# Swaps in a minibinder against ribosomal protein uL23

The target was large ribosomal subunit protein uL23 from Polaromonas sp.

Target sequence: MSAVNSKTKFDEGRLMQVLVAPIVSEKATMIADKTNAVTFKVLQDATKFEIKAAVQLMFKVDVQSVAVLNIKGKTKRFGKSVGRRDNIRKAYVTLKPGQELNLGGESA

Starting binder: SAAAERERRLYPAHKRLILDSGHRPELTRADLERELAALARRFRMSAKRERADLGFFLIKVKLYRERFARLALLNGGGPHHHQ

Folding the sequences together gives this model.
């Protein structure tokens, strides 16, 4: 769909929507402890570049890298078998050394 | 599962509260924390998740309010701040 990459031309309103929620799990906690990476649920169509820009905008931190993963959901049971996507897109956002996110005072 | 389906409704509820906060600047931090605590109870969030969501949500509220104030300034002063 998106043919040409635009690294920093993202609309600010779009970037504020890209990060849906932080993901808190045992695996996410272990990743944060080992690699200084924070895990987010993101929009299904979010690119790595949008996610990087969104994190930098929201948290005022430097991002070293972003990895994304799509997790298939089981969606055939929400009524009429509508072929809608319920997949979860996760982003693992690695911060530069010395950076951390202040989410309610928790350390990563 | 039922827990997974409740979670799917949680994020739209967060989005609605963020949007409402932009149009109601009189809502204090304590008001917003109270609303988030109600959502956490409704969706049976763990304490660790509730704290993470609180921090995340408040940052989004701050950014959304700043954007809304910028847009309101442009509209309230009129788009014709001629040079």
């Amino acid at each position: 769909m998106s043919a040409v990459n635009s690294k920093t031309k993202f609309d600010e309103g779009r970037l504020m929507q890209v990060l849906v929620a932080p993901i808190v799990s045992e695996k996410a906690t272990m990743i944060a402890d080992k690699t200084n990476a924070v895990t987010f649920k993101v929009l299904q169509d979010a690119t790595k570049f949008e996610i990087k820009a969104a994190v930098q905008l929201m948290f005022k931190v430097d991002v070293q890298s972003v990895a994304v993963l799509n997790i298939k959901g089981k969606t055939k049971r929400f009524g009429k078998s509508v072929g809608r996507r319920d997949n979860i897109r996760k982003a693992y956002v690695t911060l530069k050394p010395g950076q951390e996110l202040n989410l309610g005072g928790e350390s990563a | 599962s039922a827990a997974a389906e409740r979670e799917r409704r949680l994020y739209p509820a967060h989005k609605r509260l963020i949007l409402d906060s932009g149009h109601r600047p009189e809502l204090t931090r304590a008001d917003l924390e109270r609303e988030l605590a109600a959502l956490a109870r409704r969706f049976r969030m763990s304490a660790k998740r509730e704290r993470a969501d609180l921090g995340f949500f408040l940052i989004k509220v701050k950014l959304y309010r700043e954007r809304f104030a910028r847009l309101a300034l442009l509209n309230g002063g009129g788009p014709h701040h001629h040079q």

Every structure and every change in binding described here was predicted by computer, and none was measured at the bench.

## Phe56 to Pro

Swapping the binder's Phe56 to Pro put the mutant far behind the starting design in the prediction. From the binder's third helix, Phe56 had nestled among the target's Leu19, Val20, Ala21, Pro22, Phe40, Met58 and Phe59. The mutant had no reliable bound position. Proline lacks a large aromatic face and disrupts helices, and either could explain the loss.

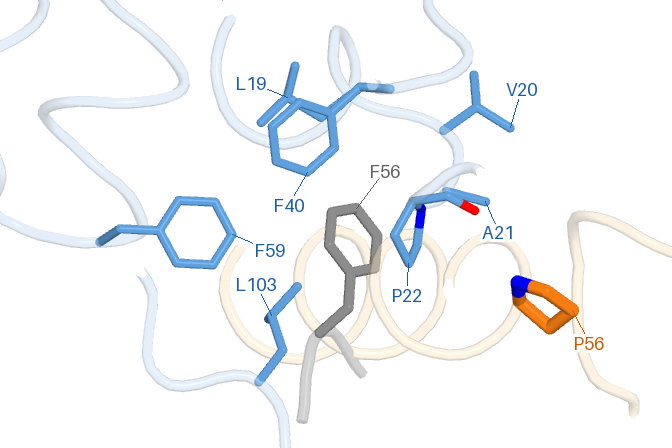
Phe56 to Pro, overlaid on the earlier pose near target Leu19 to Pro22 and Phe40, with the old side chain gray, the new one orange and target residues blue. The close-ups each come from a single predicted structure, whose polar contacts are dashed; the discussion ignores those that don't recur across predictions.

## Thr28 to Ser and Lys48 to Ala

With Thr28 to Ser and Lys48 to Ala, the mutant came out ahead in the prediction and became the best design so far. Binder position 28, in a loop, made no lasting target contact with either residue. In the third helix, Lys48 had leaned on target Val24 and hydrogen-bonded to Thr29, whereas Ala48 only grazed Val24. These contacts did not explain the gain, and neither swap was tested alone.

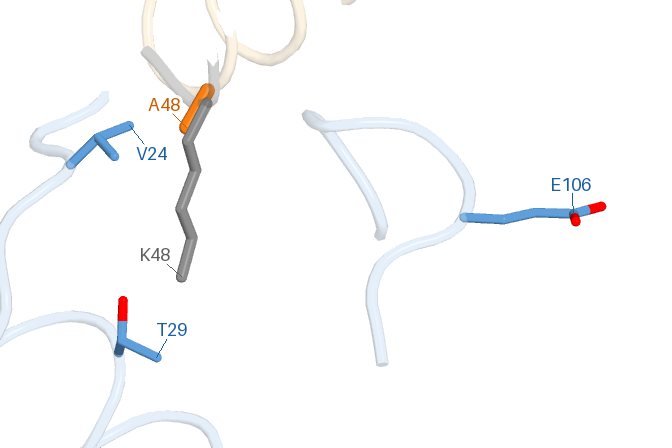
Lys48 to Ala, with target Val24, Thr29 and Glu106.

## Arg51 to Gln

Arg51 to Gln came out about level in the prediction and was not kept. In the best design so far, this third-helix arginine rested against target Gly104, while glutamine just brushed Gly105 and Ser107. The positive charge therefore seemed dispensable here.

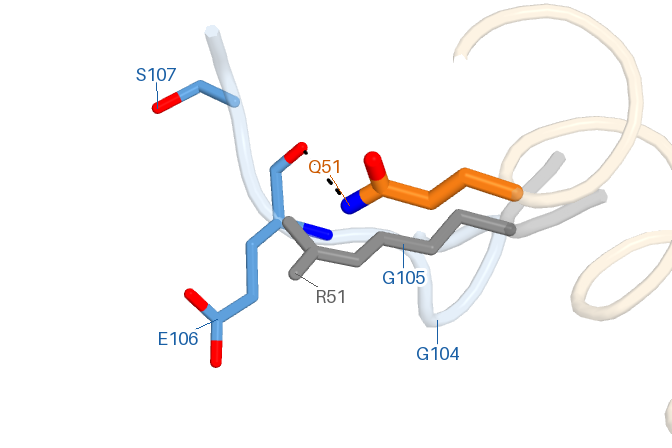
Arg51 to Gln, beside target Gly104 to Ser107.

## Phe56 to Leu and Leu63 to Glu

The mutant combining Phe56 to Leu and Leu63 to Glu fell far behind in the prediction. Binder Phe56 had covered the target's hydrophobic patch, and Leu63, two helical turns along, had touched target Met58. No dependable complex emerged. A smaller side chain on the patch or a charge beside methionine could each have been responsible.

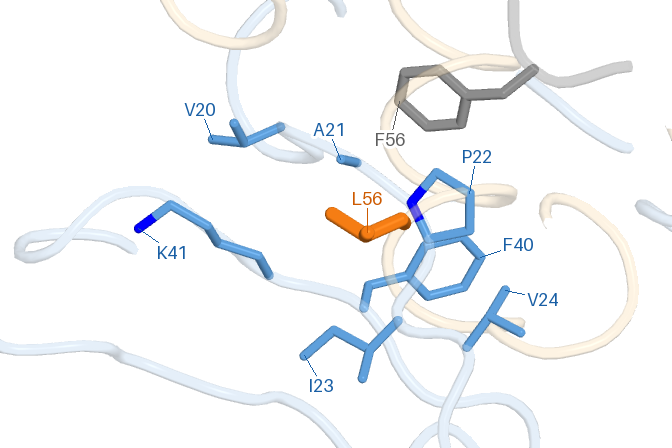
Phe56 to Leu, overlaid on the earlier pose near target Val20 to Val24, Phe40 and Lys41.

## Asp53 to Glu and Tyr64 to Phe

Together, Asp53 to Glu and Tyr64 to Phe came out behind in the prediction. Both sat in the binder's third helix and kept their partners, target Pro22 for position 53 and Met16 for position 64. One swap lengthened an acid and the other removed a hydroxyl, but the unchanged contacts left the setback unexplained.

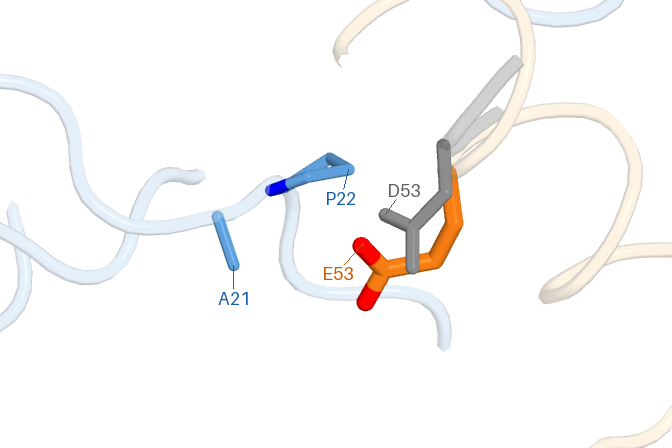
Asp53 to Glu, with target Ala21 and Pro22.

## Arg8 to Asn and Arg67 to Gly

Arg8 to Asn with Arg67 to Gly left the mutant behind in the prediction. In the binder's first helix, Arg8 had lain against target Asp86, whereas Asn8 only skimmed Ile88. In the third helix, Arg67 had formed a salt bridge with target Glu12 and rested on Met16, which Gly67 hardly reached. Binder Tyr64 gained a hydrogen bond to the Met16 backbone, but this apparently did not compensate. Either lost arginine may have mattered, as may glycine's tendency to loosen helices.

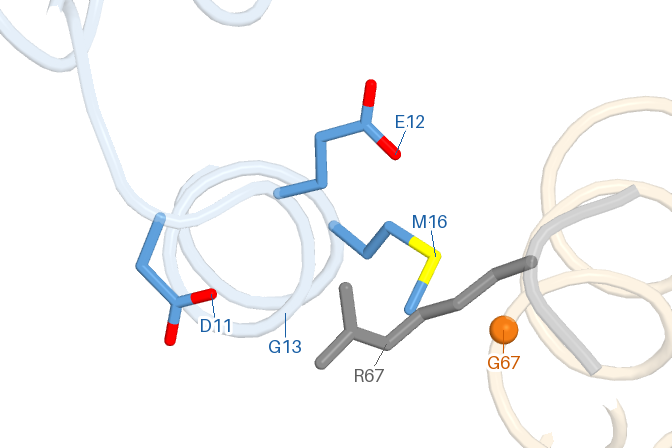
Arg67 to Gly, near target Glu12, Gly13 and Met16.

## Lys60 to Leu

The prediction placed Lys60 to Leu far behind the best design so far. This third-helix lysine had hydrogen-bonded to the backbone of target Met16 and Leu19 while lying against Met58. With leucine, the binder could not be placed with confidence. Leucine offers a nonpolar surface but no side-chain hydrogen bond donor, so losing lysine's amino tip was the likely cost.

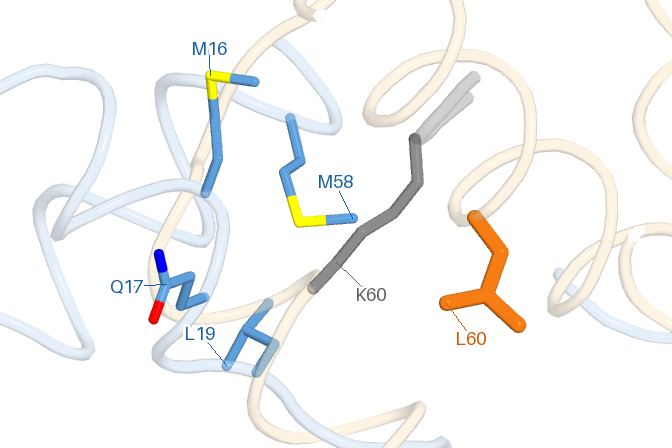
Lys60 to Leu, overlaid on the earlier pose with target Met16, Leu19 and Met58.

## Arg51 to Leu and Ala52 to Gln

A mutant carrying Arg51 to Leu and Ala52 to Gln finished far behind in the prediction. Binder Arg51 had met target Gly104, and Ala52 had lightly touched Pro22, Val24, Leu103 and Gly104. The mutant's pose was uncertain. Since position 51 had tolerated glutamine, crowding at the closely surrounded position 52 was a plausible cause, though the pair could not establish it.

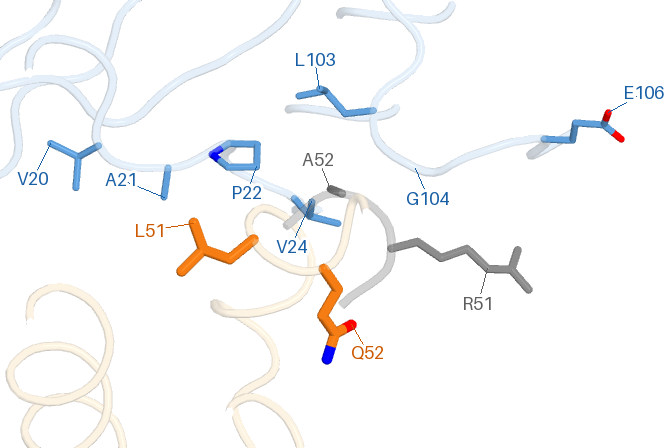
Ala52 to Gln and Arg51 to Leu, overlaid on the earlier pose near target Pro22, Val24, Leu103 and Gly104.

## His14 to Phe

His14 to Phe came out ahead in the prediction and joined Ser28 and Ala48 in the best design so far. The histidine, in the binder's first helix, had no consistent target partner, but phenylalanine settled against target Ala21. Binder Arg8 also gained contact with target Arg85. The nonpolar ring probably helped by extending hydrophobic coverage around Ala21, which binder Tyr11 and Phe56 already touched.

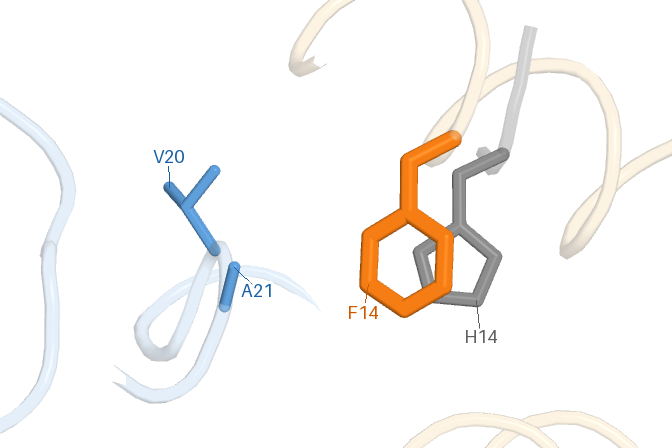
His14 to Phe, with target Val20 and Ala21.

## Phe56 to Met and Arg70 to Lys

Pairing Phe56 to Met with Arg70 to Lys sent the mutant far behind in the prediction. Of the patch that binder Phe56 had covered, methionine reached only target Ala21 and Pro22. Lys70, in the same helix, did not maintain arginine's salt bridge to target Glu12. Binder Tyr11 also lost target Ala21 and Lys41, and Phe14 lost Ala21. These chemically conservative swaps seemed to loosen the wider interface, though their shares could not be separated.

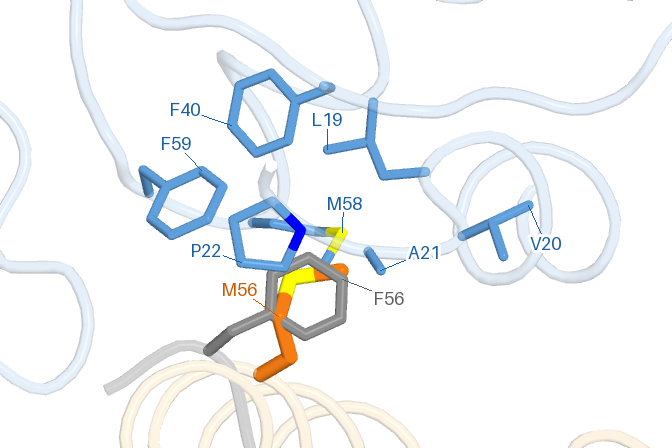
Phe56 to Met, among target Leu19 to Pro22, Phe40, Met58 and Phe59.

## Ala69 to Asp

Ala69 to Asp came out far behind in the prediction. Neither residue at this third-helix position held a contact with the target, and the only loss was between binder Arg8 and target Arg85. That hardly explained so large a drop. Aspartate suits helices much less than alanine does, so it may have disturbed the binder's own fold.

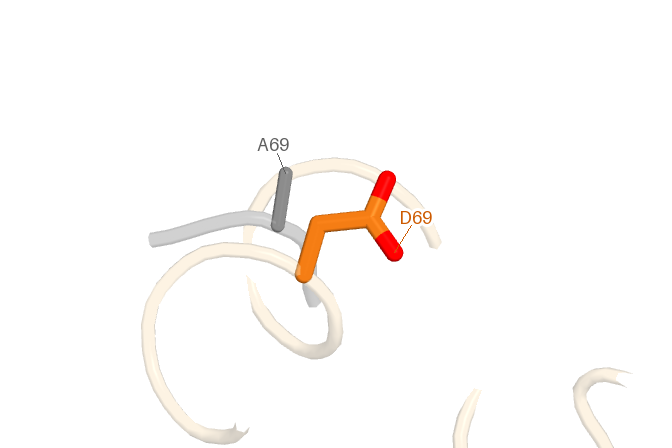
Ala69 to Asp, with no target residue close enough to draw.

## Phe56 to Tyr

In the prediction, Phe56 to Tyr trailed far behind. Binder Phe56 had sat snugly among nonpolar target residues including Leu19, Phe40 and Met58, yet adding a hydroxyl left no trustworthy pose. The patch probably lacked either room or a hydrogen bond partner for it. Together with the Pro, Leu and Met mutants, this suggested a need for phenylalanine's particular shape and nonpolar character.

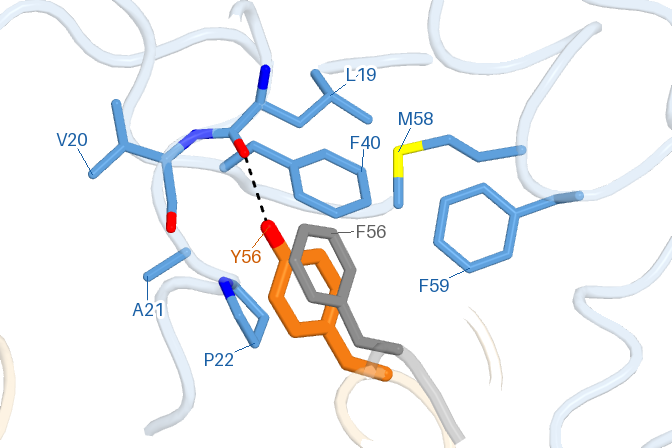
Phe56 to Tyr, with target Leu19 to Pro22, Phe40, Met58 and Phe59.

## Arg8 to Glu

Swapping Arg8 to Glu left the mutant far behind in the prediction. Binder Arg8 had lain against target Arg85 despite their like charges, so an acid might have seemed a better match. Glu8, however, found no lasting partner. Arginine's reach may have mattered more than the repulsion, and target Asp86 next door could have disfavored an acid.

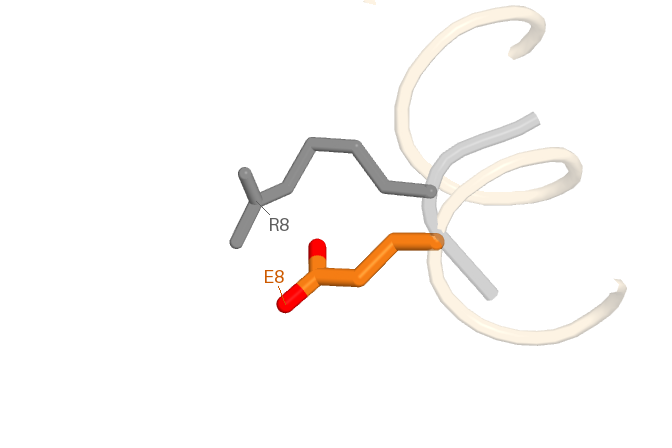
Arg8 to Glu, with the old binder overlaid on the new pose and no target residue close enough to draw.

## Leu63 to Tyr and Gln83 to Asp

Leu63 to Tyr plus Gln83 to Asp came out far behind in the prediction. Binder Leu63 had rested on target Met58, while Gln83, at the binder's tail, had no regular target contact. The mutant lacked a credible bound arrangement. A bulky ring crowding Met58 was the likelier cause, but it was not tested alone.

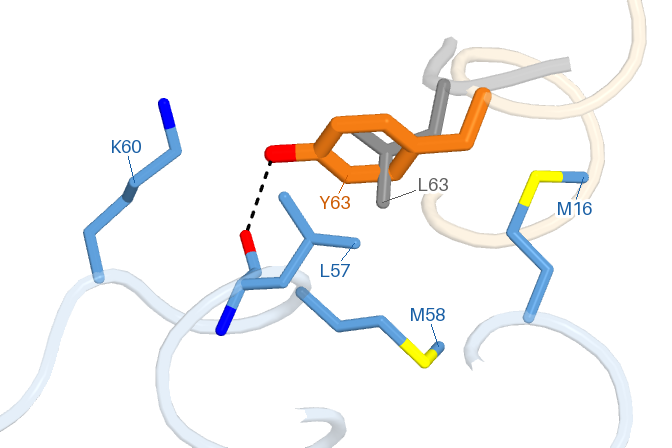
Leu63 to Tyr, near target Met16, Leu57, Met58 and Lys60.

## Ile59 to Glu and Arg70 to Tyr

With Ile59 to Glu and Arg70 to Tyr, the mutant dropped far behind in the prediction. In the binder's third helix, Ile59 had contacted target Met58 and Phe59, and Arg70 had paired with Glu12. No convincing pose remained. One swap brought charge to a hydrophobic surface and the other removed a salt bridge partner, so both could have contributed.

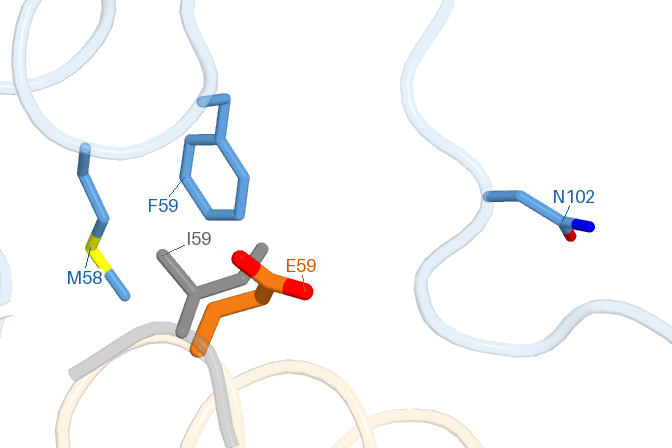
Ile59 to Glu, with target Met58, Phe59 and Asn102.

## Arg8 to His

Arg8 to His also landed far behind in the prediction. Histidine did not keep arginine's contact with target Arg85. Binder Glu7 gained a salt bridge to target Lys41, but Tyr11 lost Lys41 and Phe14 lost Ala21. Like asparagine and glutamate, histidine is shorter than arginine and usually lacks a positive charge, suggesting that those features helped position the first helix.

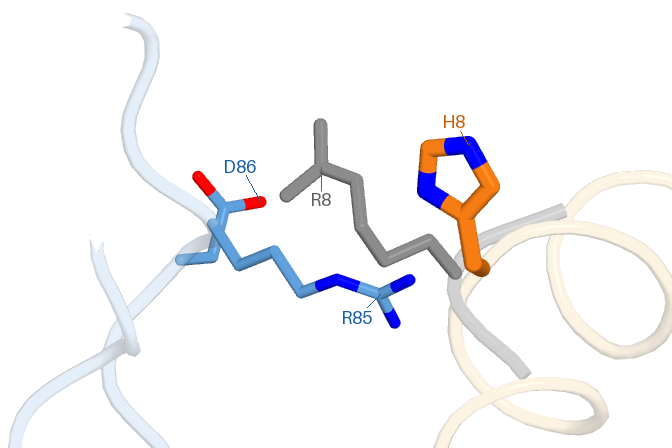
Arg8 to His, beside target Arg85 and Asp86.

## Lys60 to Gln

The Lys60 to Gln mutant came out far behind in the prediction. Binder Lys60 had bonded to the backbone of target Met16 and Leu19, and with glutamine the binding position became doubtful. Glutamine can donate hydrogen bonds, so polarity alone seemed insufficient. Both it and leucine lack lysine's length and charge.

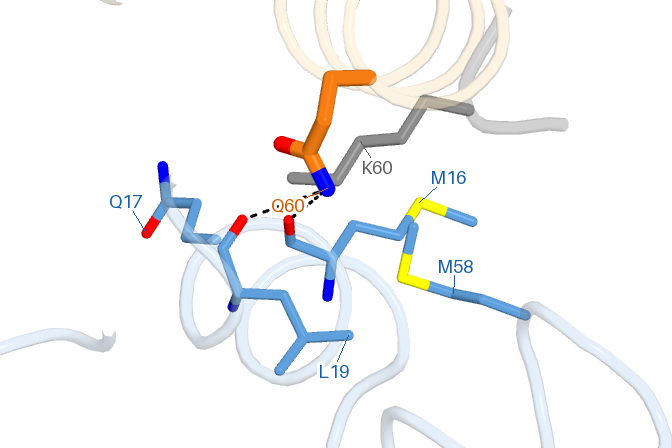
Lys60 to Gln, with target Met16, Gln17, Leu19 and Met58.

## Asp53 to Tyr

Asp53 to Tyr came out ahead in the prediction and was kept. Binder Asp53 had touched only target Pro22, whereas tyrosine covered Ala21 as well. Binder Arg8 moved from target Arg85 to Asp86, and Phe56 lost contact with target Phe59. An aromatic ring probably suited the alanine and proline surface better than an acid, consistent with glutamate having reached nothing new there.

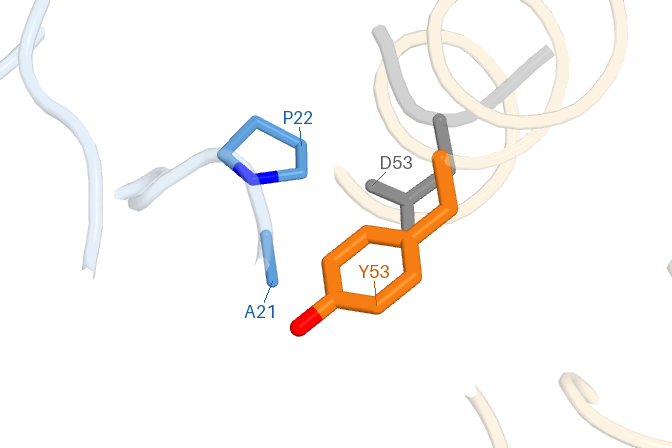
Asp53 to Tyr, with target Ala21 and Pro22.

## The resulting design

The best design overall carried His14 to Phe, Thr28 to Ser, Lys48 to Ala and Asp53 to Tyr. It came out far ahead of the start in the prediction, with a confidently modelled interface.

Final binder: SAAAERERRLYPAFKRLILDSGHRPELSRADLERELAALARRFRMSAARERAYLGFFLIKVKLYRERFARLALLNGGGPHHHQ

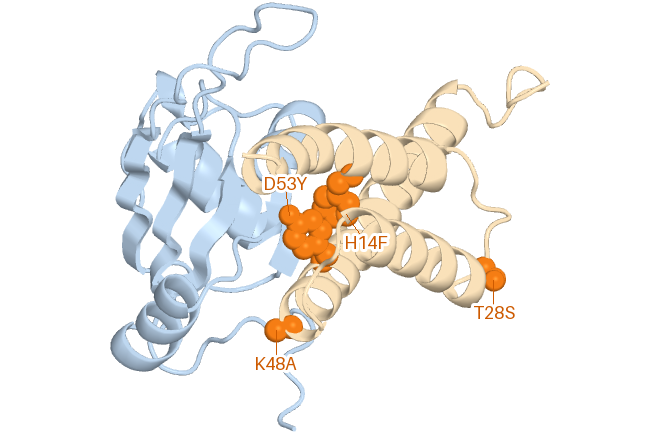
The whole final complex, with the target pale blue, the binder pale orange and side chains that differ from the start as orange spheres.

## What the predictions favored for this target

The predictions favored phenylalanine at binder position 56, seated among target Leu19 to Pro22, Phe40 and Met58, and lysine at position 60, reaching the backbone of target Met16 and Leu19. Every mutant that replaced either fell far behind. Aromatic rings at binder positions 14 and 53 improved predicted binding, probably by joining Tyr11 around target Ala21.

Arginine was preferred at binder position 8, where it finally formed a salt bridge with target Asp86. Paired swaps gave weaker support for keeping binder Arg67 and Arg70 opposite target Glu12, nonpolar Ile59 and Leu63 against target Met58, and a small residue at position 52. The contacts of binder Lys48 and the charge of Arg51 appeared expendable.

The predictions argued against even conservative changes to binder Phe56 or Lys60, against shorter replacements for Arg8, and, less directly, against acids facing the hydrophobic patch. They also disfavored aspartate at binder position 69, even though it lay away from the target.